# Designing a minibinder against a Bacteroidales NUDIX hydrolase

Target, a NUDIX hydrolase from Bacteroidales: MSQRETFDYCPRCGADRLEAHGIKAQHCQRCGFTYYHNPSAAVALLVRDLRGRLLVATRGKEPAKGTLDLPGGFVDKGETGEEAAQRELYEESGLRLPTEQFVYAFSLPNSYLYSDFLVPTLDLFYIVQLPSEMPTVRAMDDVAQLSWLTPAEIDPSRFGLISIRQGIARYLSSLAD

Starting binder: NEEIEKLRRMIRSSIQFILETGNDSKPAKMGNPSSAEIAAYFEQLSDDEGVRRAARRARRLLARLERLEQ

Predicted complex (target, then binder):
Amino acid sequence: MSQRETFDYCPRCGADRLEAHGIKAQHCQRCGFTYYHNPSAAVALLVRDLRGRLLVATRGKEPAKGTLDLPGGFVDKGETGEEAAQRELYEESGLRLPTEQFVYAFSLPNSYLYSDFLVPTLDLFYIVQLPSEMPTVRAMDDVAQLSWLTPAEIDPSRFGLISIRQGIARYLSSLAD
Amino acid sequence: NEEIEKLRRMIRSSIQFILETGNDSKPAKMGNPSSAEIAAYFEQLSDDEGVRRAARRARRLLARLERLEQ
Repeated sequence: MSQRETFDYCPRCGADRLEAHGIKAQHCQRCGFTYYHNPSAAVALLVRDLRGRLLVATRGKEPAKGTLDLPGGFVDKGETGEEAAQRELYEESGLRLPTEQFVYAFSLPNSYLYSDFLVPTLDLFYIVQLPSEMPTVRAMDDVAQLSWLTPAEIDPSRFGLISIRQGIARYLSSLAD
Repeated sequence: NEEIEKLRRMIRSSIQFILETGNDSKPAKMGNPSSAEIAAYFEQLSDDEGVRRAARRARRLLARLERLEQ
């Protein structure tokens, strides 16, 4: 592992006897615990209205408070990416859509920083095309505000999280009219 | 101060494991929660005994650290 968050003490037994085990794991010499530093799966949602406006969130809390974000979150155990996308969209906006409307677009690697911890993720981006213009949404959970950006207003630099900014740039490149 | 540094590193290892293994994005959405808030959340709500055990350990270490820093 060329650069990674590593444990100084075994999370199972507390010993300071961890050693590298291959390129992405640590092994405890005292209790035999082996841990692989794999990324968590996460979804990010590119929700478009009838006219191509993009649903965005203003982050109400750190990290990157006040910057734009996309609806999303971690994939729970037992969920498909589409099910996680459906659940996260409902939890954050009140929109209920069948899983068939969540279309996988691309993925990006990420290290999500909060509370001074880096958590590695694989961010799965889904596109959702709504049949109506700016349907009613309710900002819920930790979202300070939801709004609709016109295509001209979509600027990657307004997005504070690096993976989301990269995802927006990639999305804009894919819009080959 | 050496004991304090050791406690901080032990706590950090436990919390990092909890966040990577707990598979729950709620703490990432709580506004930079403290290590105490993270540990309490996962101790109560994780369905993984290893994660709950690490959370209990982190809470005990945090209590110890607080006494030493007062």

All structures and effects on binding here are computed, reflecting a model's assessment of the interface rather than a measurement.

## Helix 1 and the target's N-terminal region

Round 1 mutates the starting binder at two positions, and with M10Q/Q16L, affinity will probably stay put. Q10 rests against target Y9 as the methionine does. L16 keeps the glutamine's contacts with target E5, F7 and F117 and adds T6, but cannot hydrogen-bond to the backbone of target L118. The new packing may offset the lost bond. The starting design remains the running best.

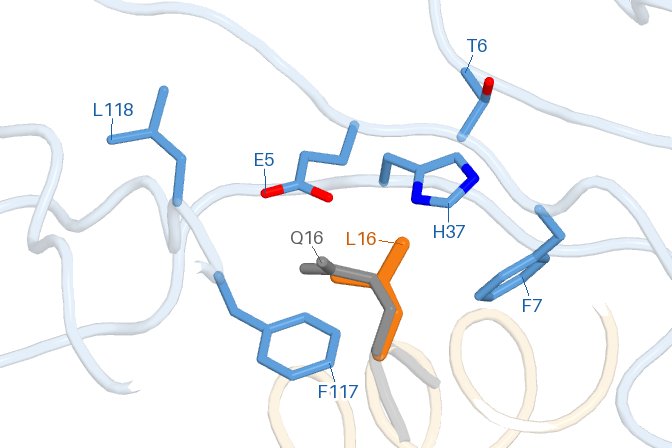
Q16L beside target F7, F117 and L118, with the old side chain gray, the new one orange and target residues blue. Only one of the repeated predictions is pictured each time, with dashes for its possible hydrogen bonds; the text counts only contacts that most of the models share.

In round 2, the Q16K/I38Y variant is predicted, all told, to bind far more weakly. It cannot be placed on the target with confidence, so no new contacts explain the drop. Lysine brings a charge near target F7 and F117, and tyrosine enlarges a helix 2 residue that only grazes target S115; either could be responsible.

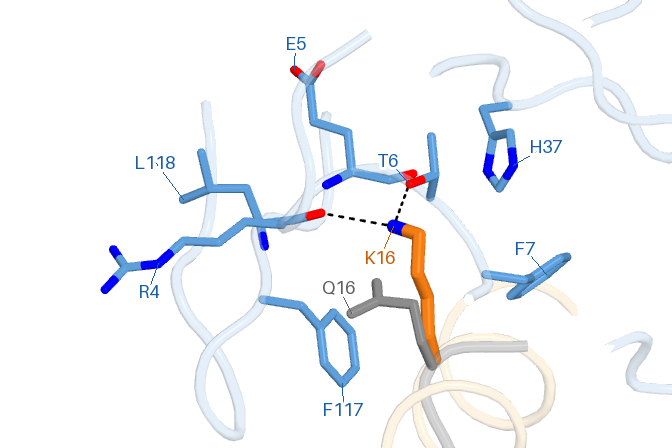
Q16K with target E5, F7, F117 and L118.

Owing to F17L/T21F in round 3, the modelled complex weakens. L17 still reaches target F7, P11, F33 and Y35, but may fill this largely aromatic patch less well than a ring. F21 leans on target Y35 and bonds to target K77 through its backbone, while giving up the threonine's hydrogen bond to Y35.

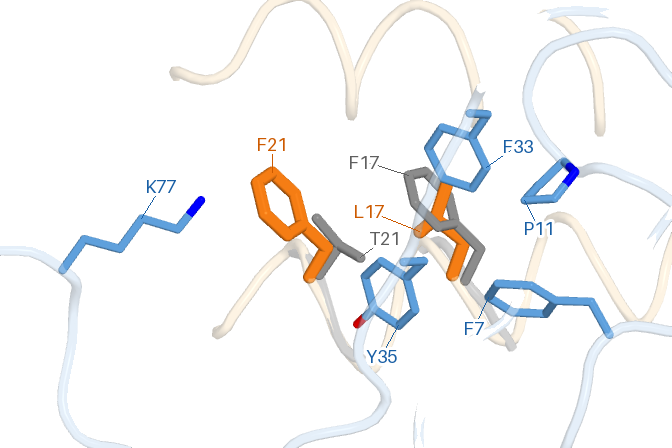
F17L/T21F among target F7, P11, F33, Y35 and K77.

## The binder loop and the polar contacts

Round 4's A28R/P33G variant shows reduced binding in the prediction. A28 lies against target Y112 and Y114, whereas R28 reaches target E92 and the backbone of G72. Binder K29 loses its own bond to G72, which suggests that the two basic residues compete. G33 keeps the backbone bond to target S115 but may loosen the loop.

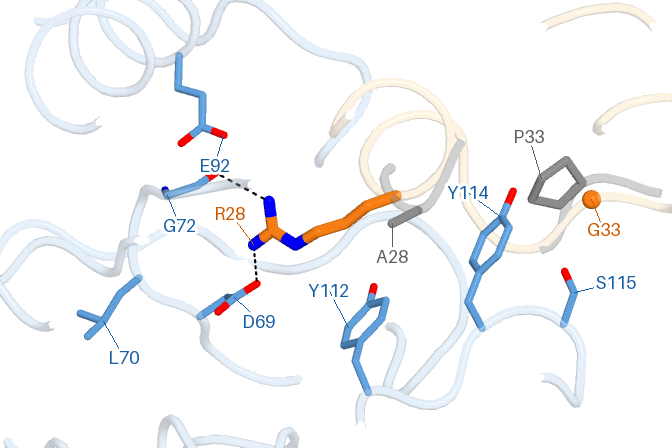
A28R/P33G with target G72, E92, Y112, Y114 and S115.

According to the prediction, round 5's K29I/R57S variant binds worse than the running best. K29 forms salt bridges with target E88 and E92 and bonds to the G72 backbone, while R57, on helix 3, bonds to the backbone of target P11 and R12. Neither replacement holds a lasting contact, so either loss could matter.

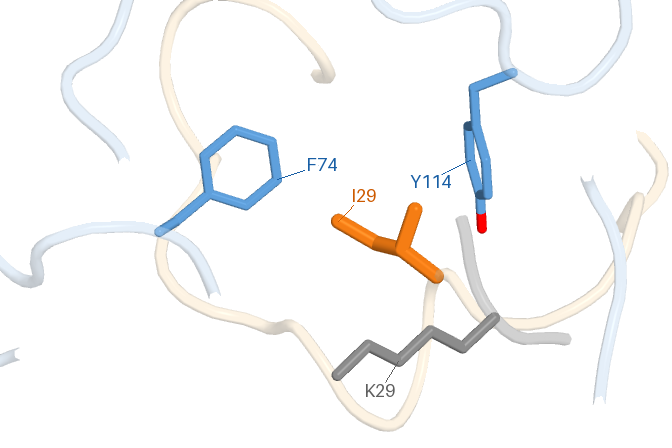
K29I near target F74 and Y114, with the old binder laid onto the new pose.

With E20L/K26Q in round 6, affinity is expected to fall sharply. L20 meets target F7, Y35 and V119 but cannot make the glutamate's hydrogen bonds to target Y35 and H37. Q26 drops the salt bridge to target D141. Binder R12 and Q16 also lose hold of target E5, hinting that helix 1 shifts.

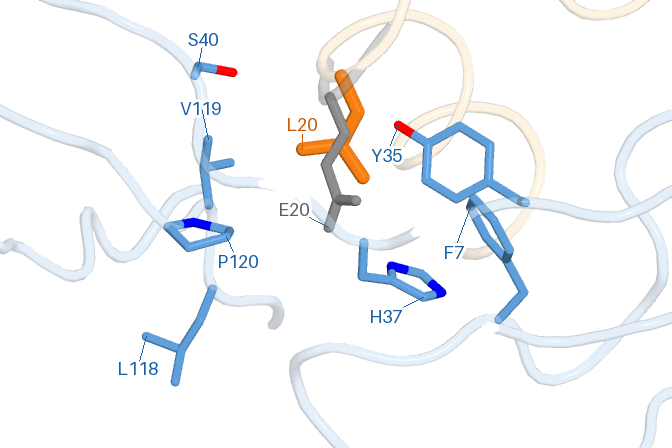
E20L among target F7, Y35, H37 and V119.

Overall, the I15V/K29H variant of round 7 is computed to bind more weakly. V15 still touches target F117. H29 stays against target D142 but loses the bonds to target G72, E88 and E92. Together with round 5, this suggests that the acidic patch prefers a long, positive side chain, although neither round changes K29 alone.

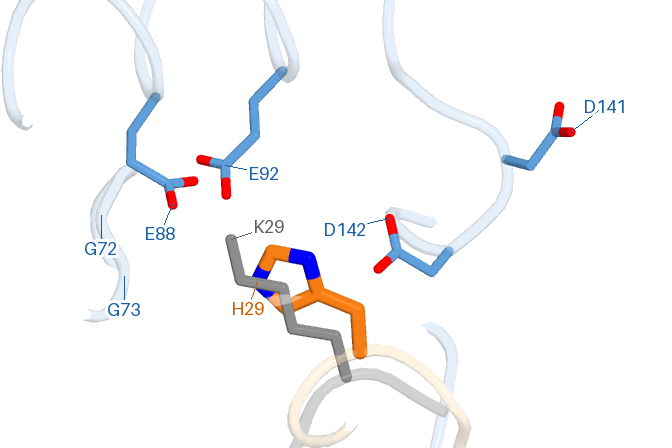
K29H facing target G72, E88, E92 and D142.

## Around target P11, F74 and Y114

Round 8 applies S14L/Q16L, still to the starting design, and the predicted complex strengthens. S14 has no stable partner, whereas L14 settles against target P11, a nonpolar match for the proline ring. L16 packs as in round 1. That round's neutral result points toward L14 as the source of the gain, though it is not tested alone. Both mutations carry forward in the new running best.

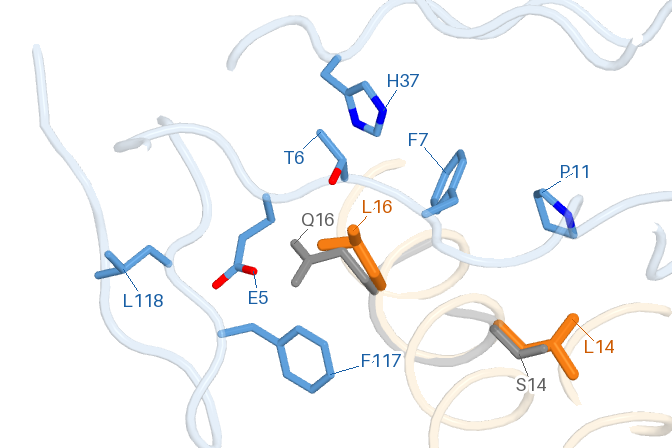
S14L/Q16L with target T6, F7, P11 and F117.

In round 9, the D24N/P27F variant shows improved predicted binding. D24 sits close to target D76, so a neutral asparagine plausibly relieves repulsion, even though it only brushes target F74 and D76. Binder S25 gains a hydrogen bond to that same aspartate. Where P27 rests on target Y114, F27 bonds to it through the backbone. Some links disappear, including binder E20 to target Y35 and binder K26 to target D141. This variant becomes the running best.

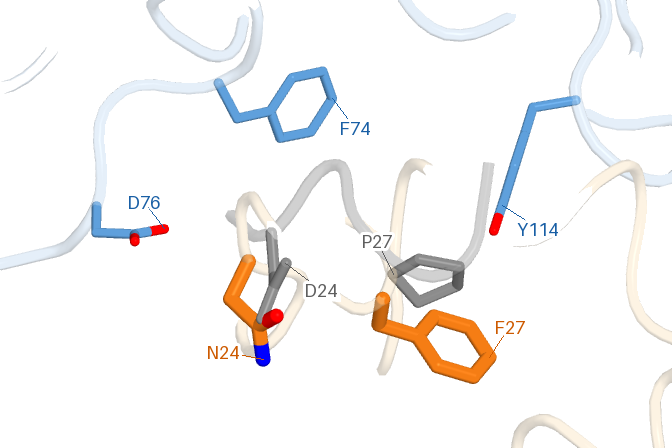
D24N/P27F beside target F74, D76 and Y114.

By the model's account, round 10's L14S/L16Q variant binds worse than the running best. The reversal restores Q16's bond to the target L118 backbone but gives up the leucines' contacts with target P11 and T6. The leucine pair therefore appears useful with either version of the loop.

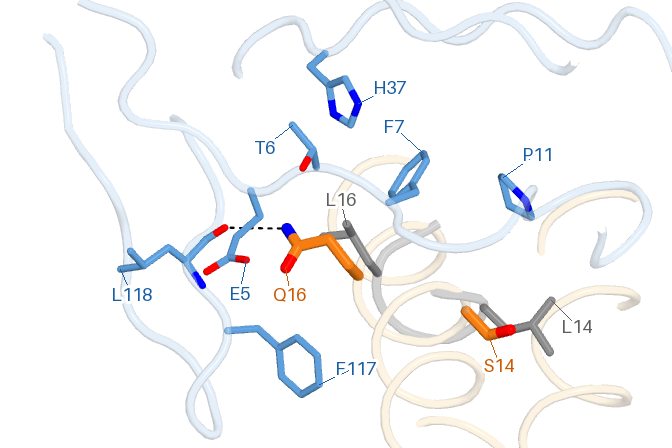
L14S/L16Q with target T6, P11, F117 and L118.

## Helices 1 and 3 along the target's N-terminal loop

With M10Q/R60E in round 11, affinity will probably hold steady. Q10 again takes the methionine's place against target Y9, and position 60 makes no lasting contact with either charge. Both sites seem tolerant, and the round 9 design stays the running best.

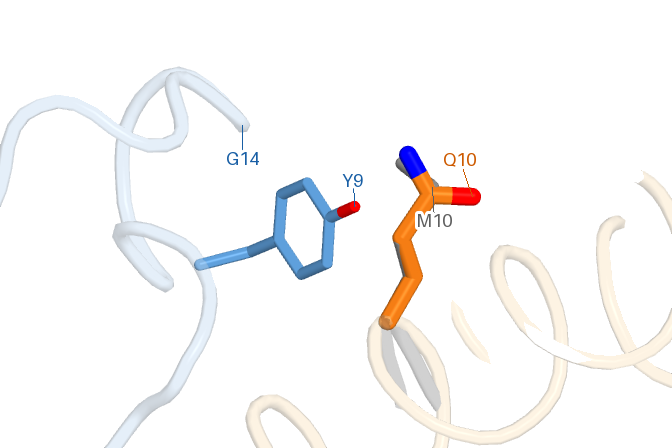
M10Q near target Y9 and G14.

All told, round 12's F17Y/D47A variant is predicted to bind about as well as the running best. Y17 keeps the phenylalanine's contacts with target F7, P11, F33 and Y35, so the patch seems to accept either ring. A47 gives up only a glancing contact with target K77.

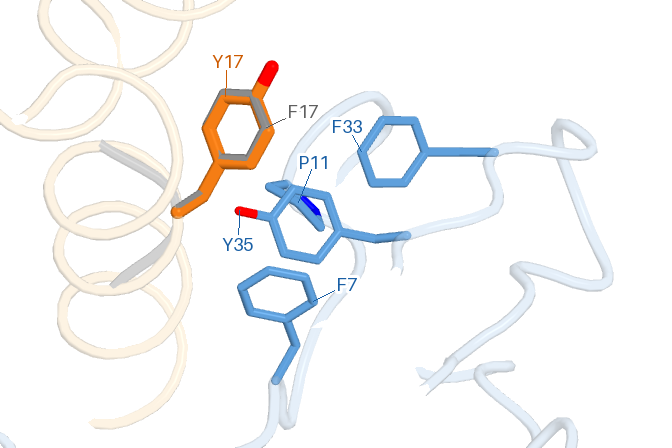
F17Y among target F7, P11, F33 and Y35.

After F27A/R57F in round 13, the modelled complex holds much as before. A27 keeps the backbone bond to target Y114, suggesting that round 9's gain does not depend on the phenyl ring. F57 loses the bonds to the backbone of target P11 and R12 and merely skims target G14, while binder K29 gains a salt bridge to target D142. That R57 can go makes K29I the likelier cause of round 5's decline.

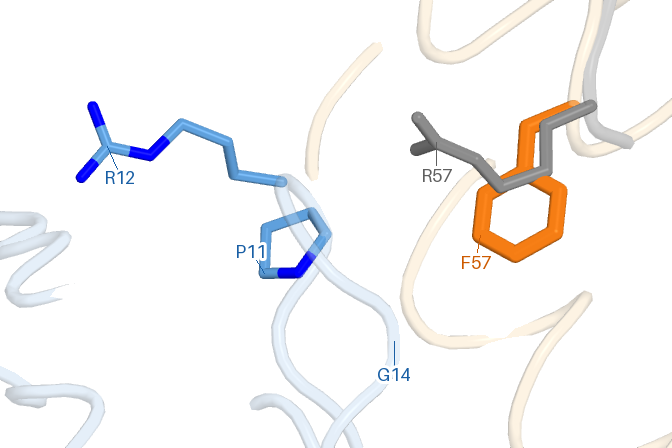
R57F near target P11, R12 and G14.

Round 14's R9K/A28E variant shows essentially unchanged predicted binding. K9 still lies along target D8 and Y9, without the arginine's salt bridge to D8, and E28 touches target F74 as A28 does in the running best. The salt bridge appears dispensable.

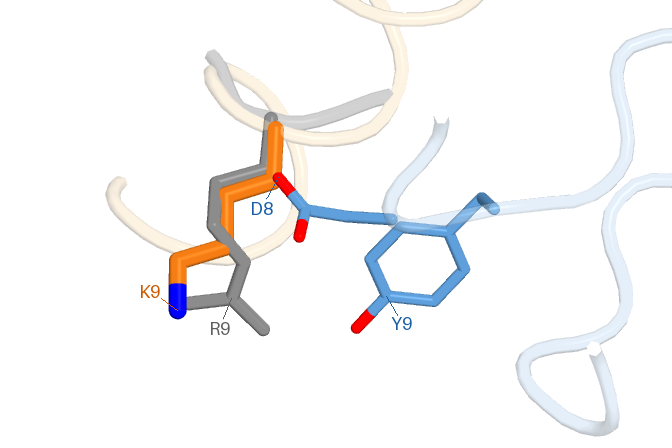
R9K beside target D8 and Y9.

## Helix 1 at target Y35 and H37

The prediction has round 15's E20I/T21M variant binding far worse than the running best. Both new side chains touch target Y35, but the hydrogen bonds from E20 to target H37 and from T21 to target Y35 are gone. Binder R12 also loses target E5 and D116, and binder F17 loses target Y35. As in round 6, a nonpolar residue at position 20 accompanies disruption along the helix, so the glutamate may help to seat it.

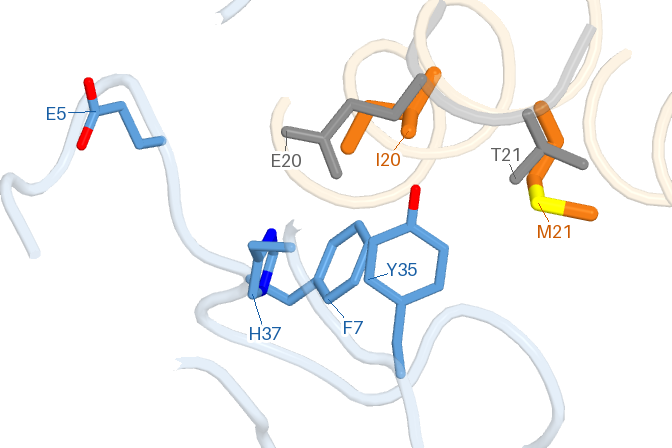
E20I/T21M with target F7, Y35 and H37.

With L19F/T21I in round 16, affinity is expected to decrease. F19 stays on target Y114 but trades F117 for V119. I21 touches target Y35 without a hydroxyl to bond to it. Every variant with a nonpolar residue at position 21 fares worse, which suggests that this bond matters, though each carries a second mutation.

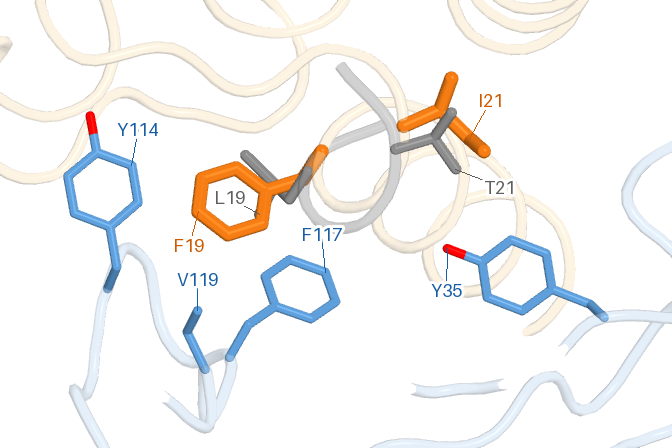
L19F/T21I with target Y35, Y114, F117 and V119.

## The whole interface

The best design overall is that of round 9, which carries S14L/Q16L/D24N/P27F. It has a confidently modelled interface and is predicted to bind better than the start.

Final binder: NEEIEKLRRMIRSLILFILETGNNSKFAKMGNPSSAEIAAYFEQLSDDEGVRRAARRARRLLARLERLEQ

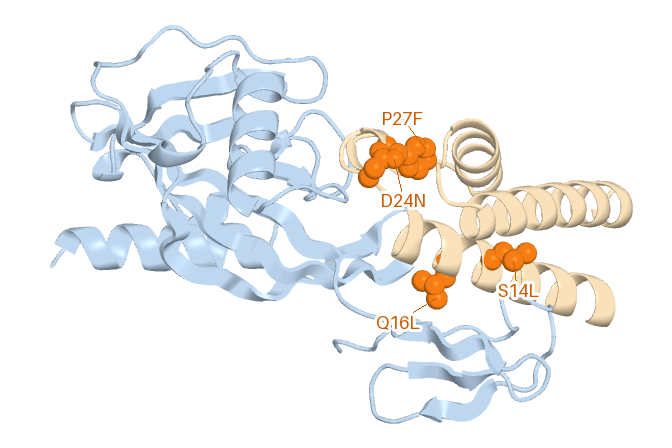
The final complex, with the target pale blue, the binder pale orange and the side chains that differ from the start as orange spheres.

The predictions favor a helix 1 that combines nonpolar packing with specific hydrogen bonds. The binder's L14 and L16 together cover target P11, F7 and F117, and an aromatic ring at position 17, phenylalanine or tyrosine, suits the patch around target F33 and Y35. Binder E20 and T21 are best kept as hydrogen-bonding partners for target H37 and Y35. Binder R12, S13, S25 and N32 also bond to the target, but are never varied.

In the binder's loop, the predictions favor lysine at 29, facing target E88, E91 and E92, and a neutral residue at 24, near target D76. Binder positions 9, 10, 27, 47, 57 and 60 appear to allow some variation.

The changes to avoid are nonpolar residues at 20 or 21, replacement of K29 by a shorter, less positive side chain, and the pairs Q16K/I38Y and A28R/P33G. Because all mutations come in pairs, each preference at a single position remains an inference.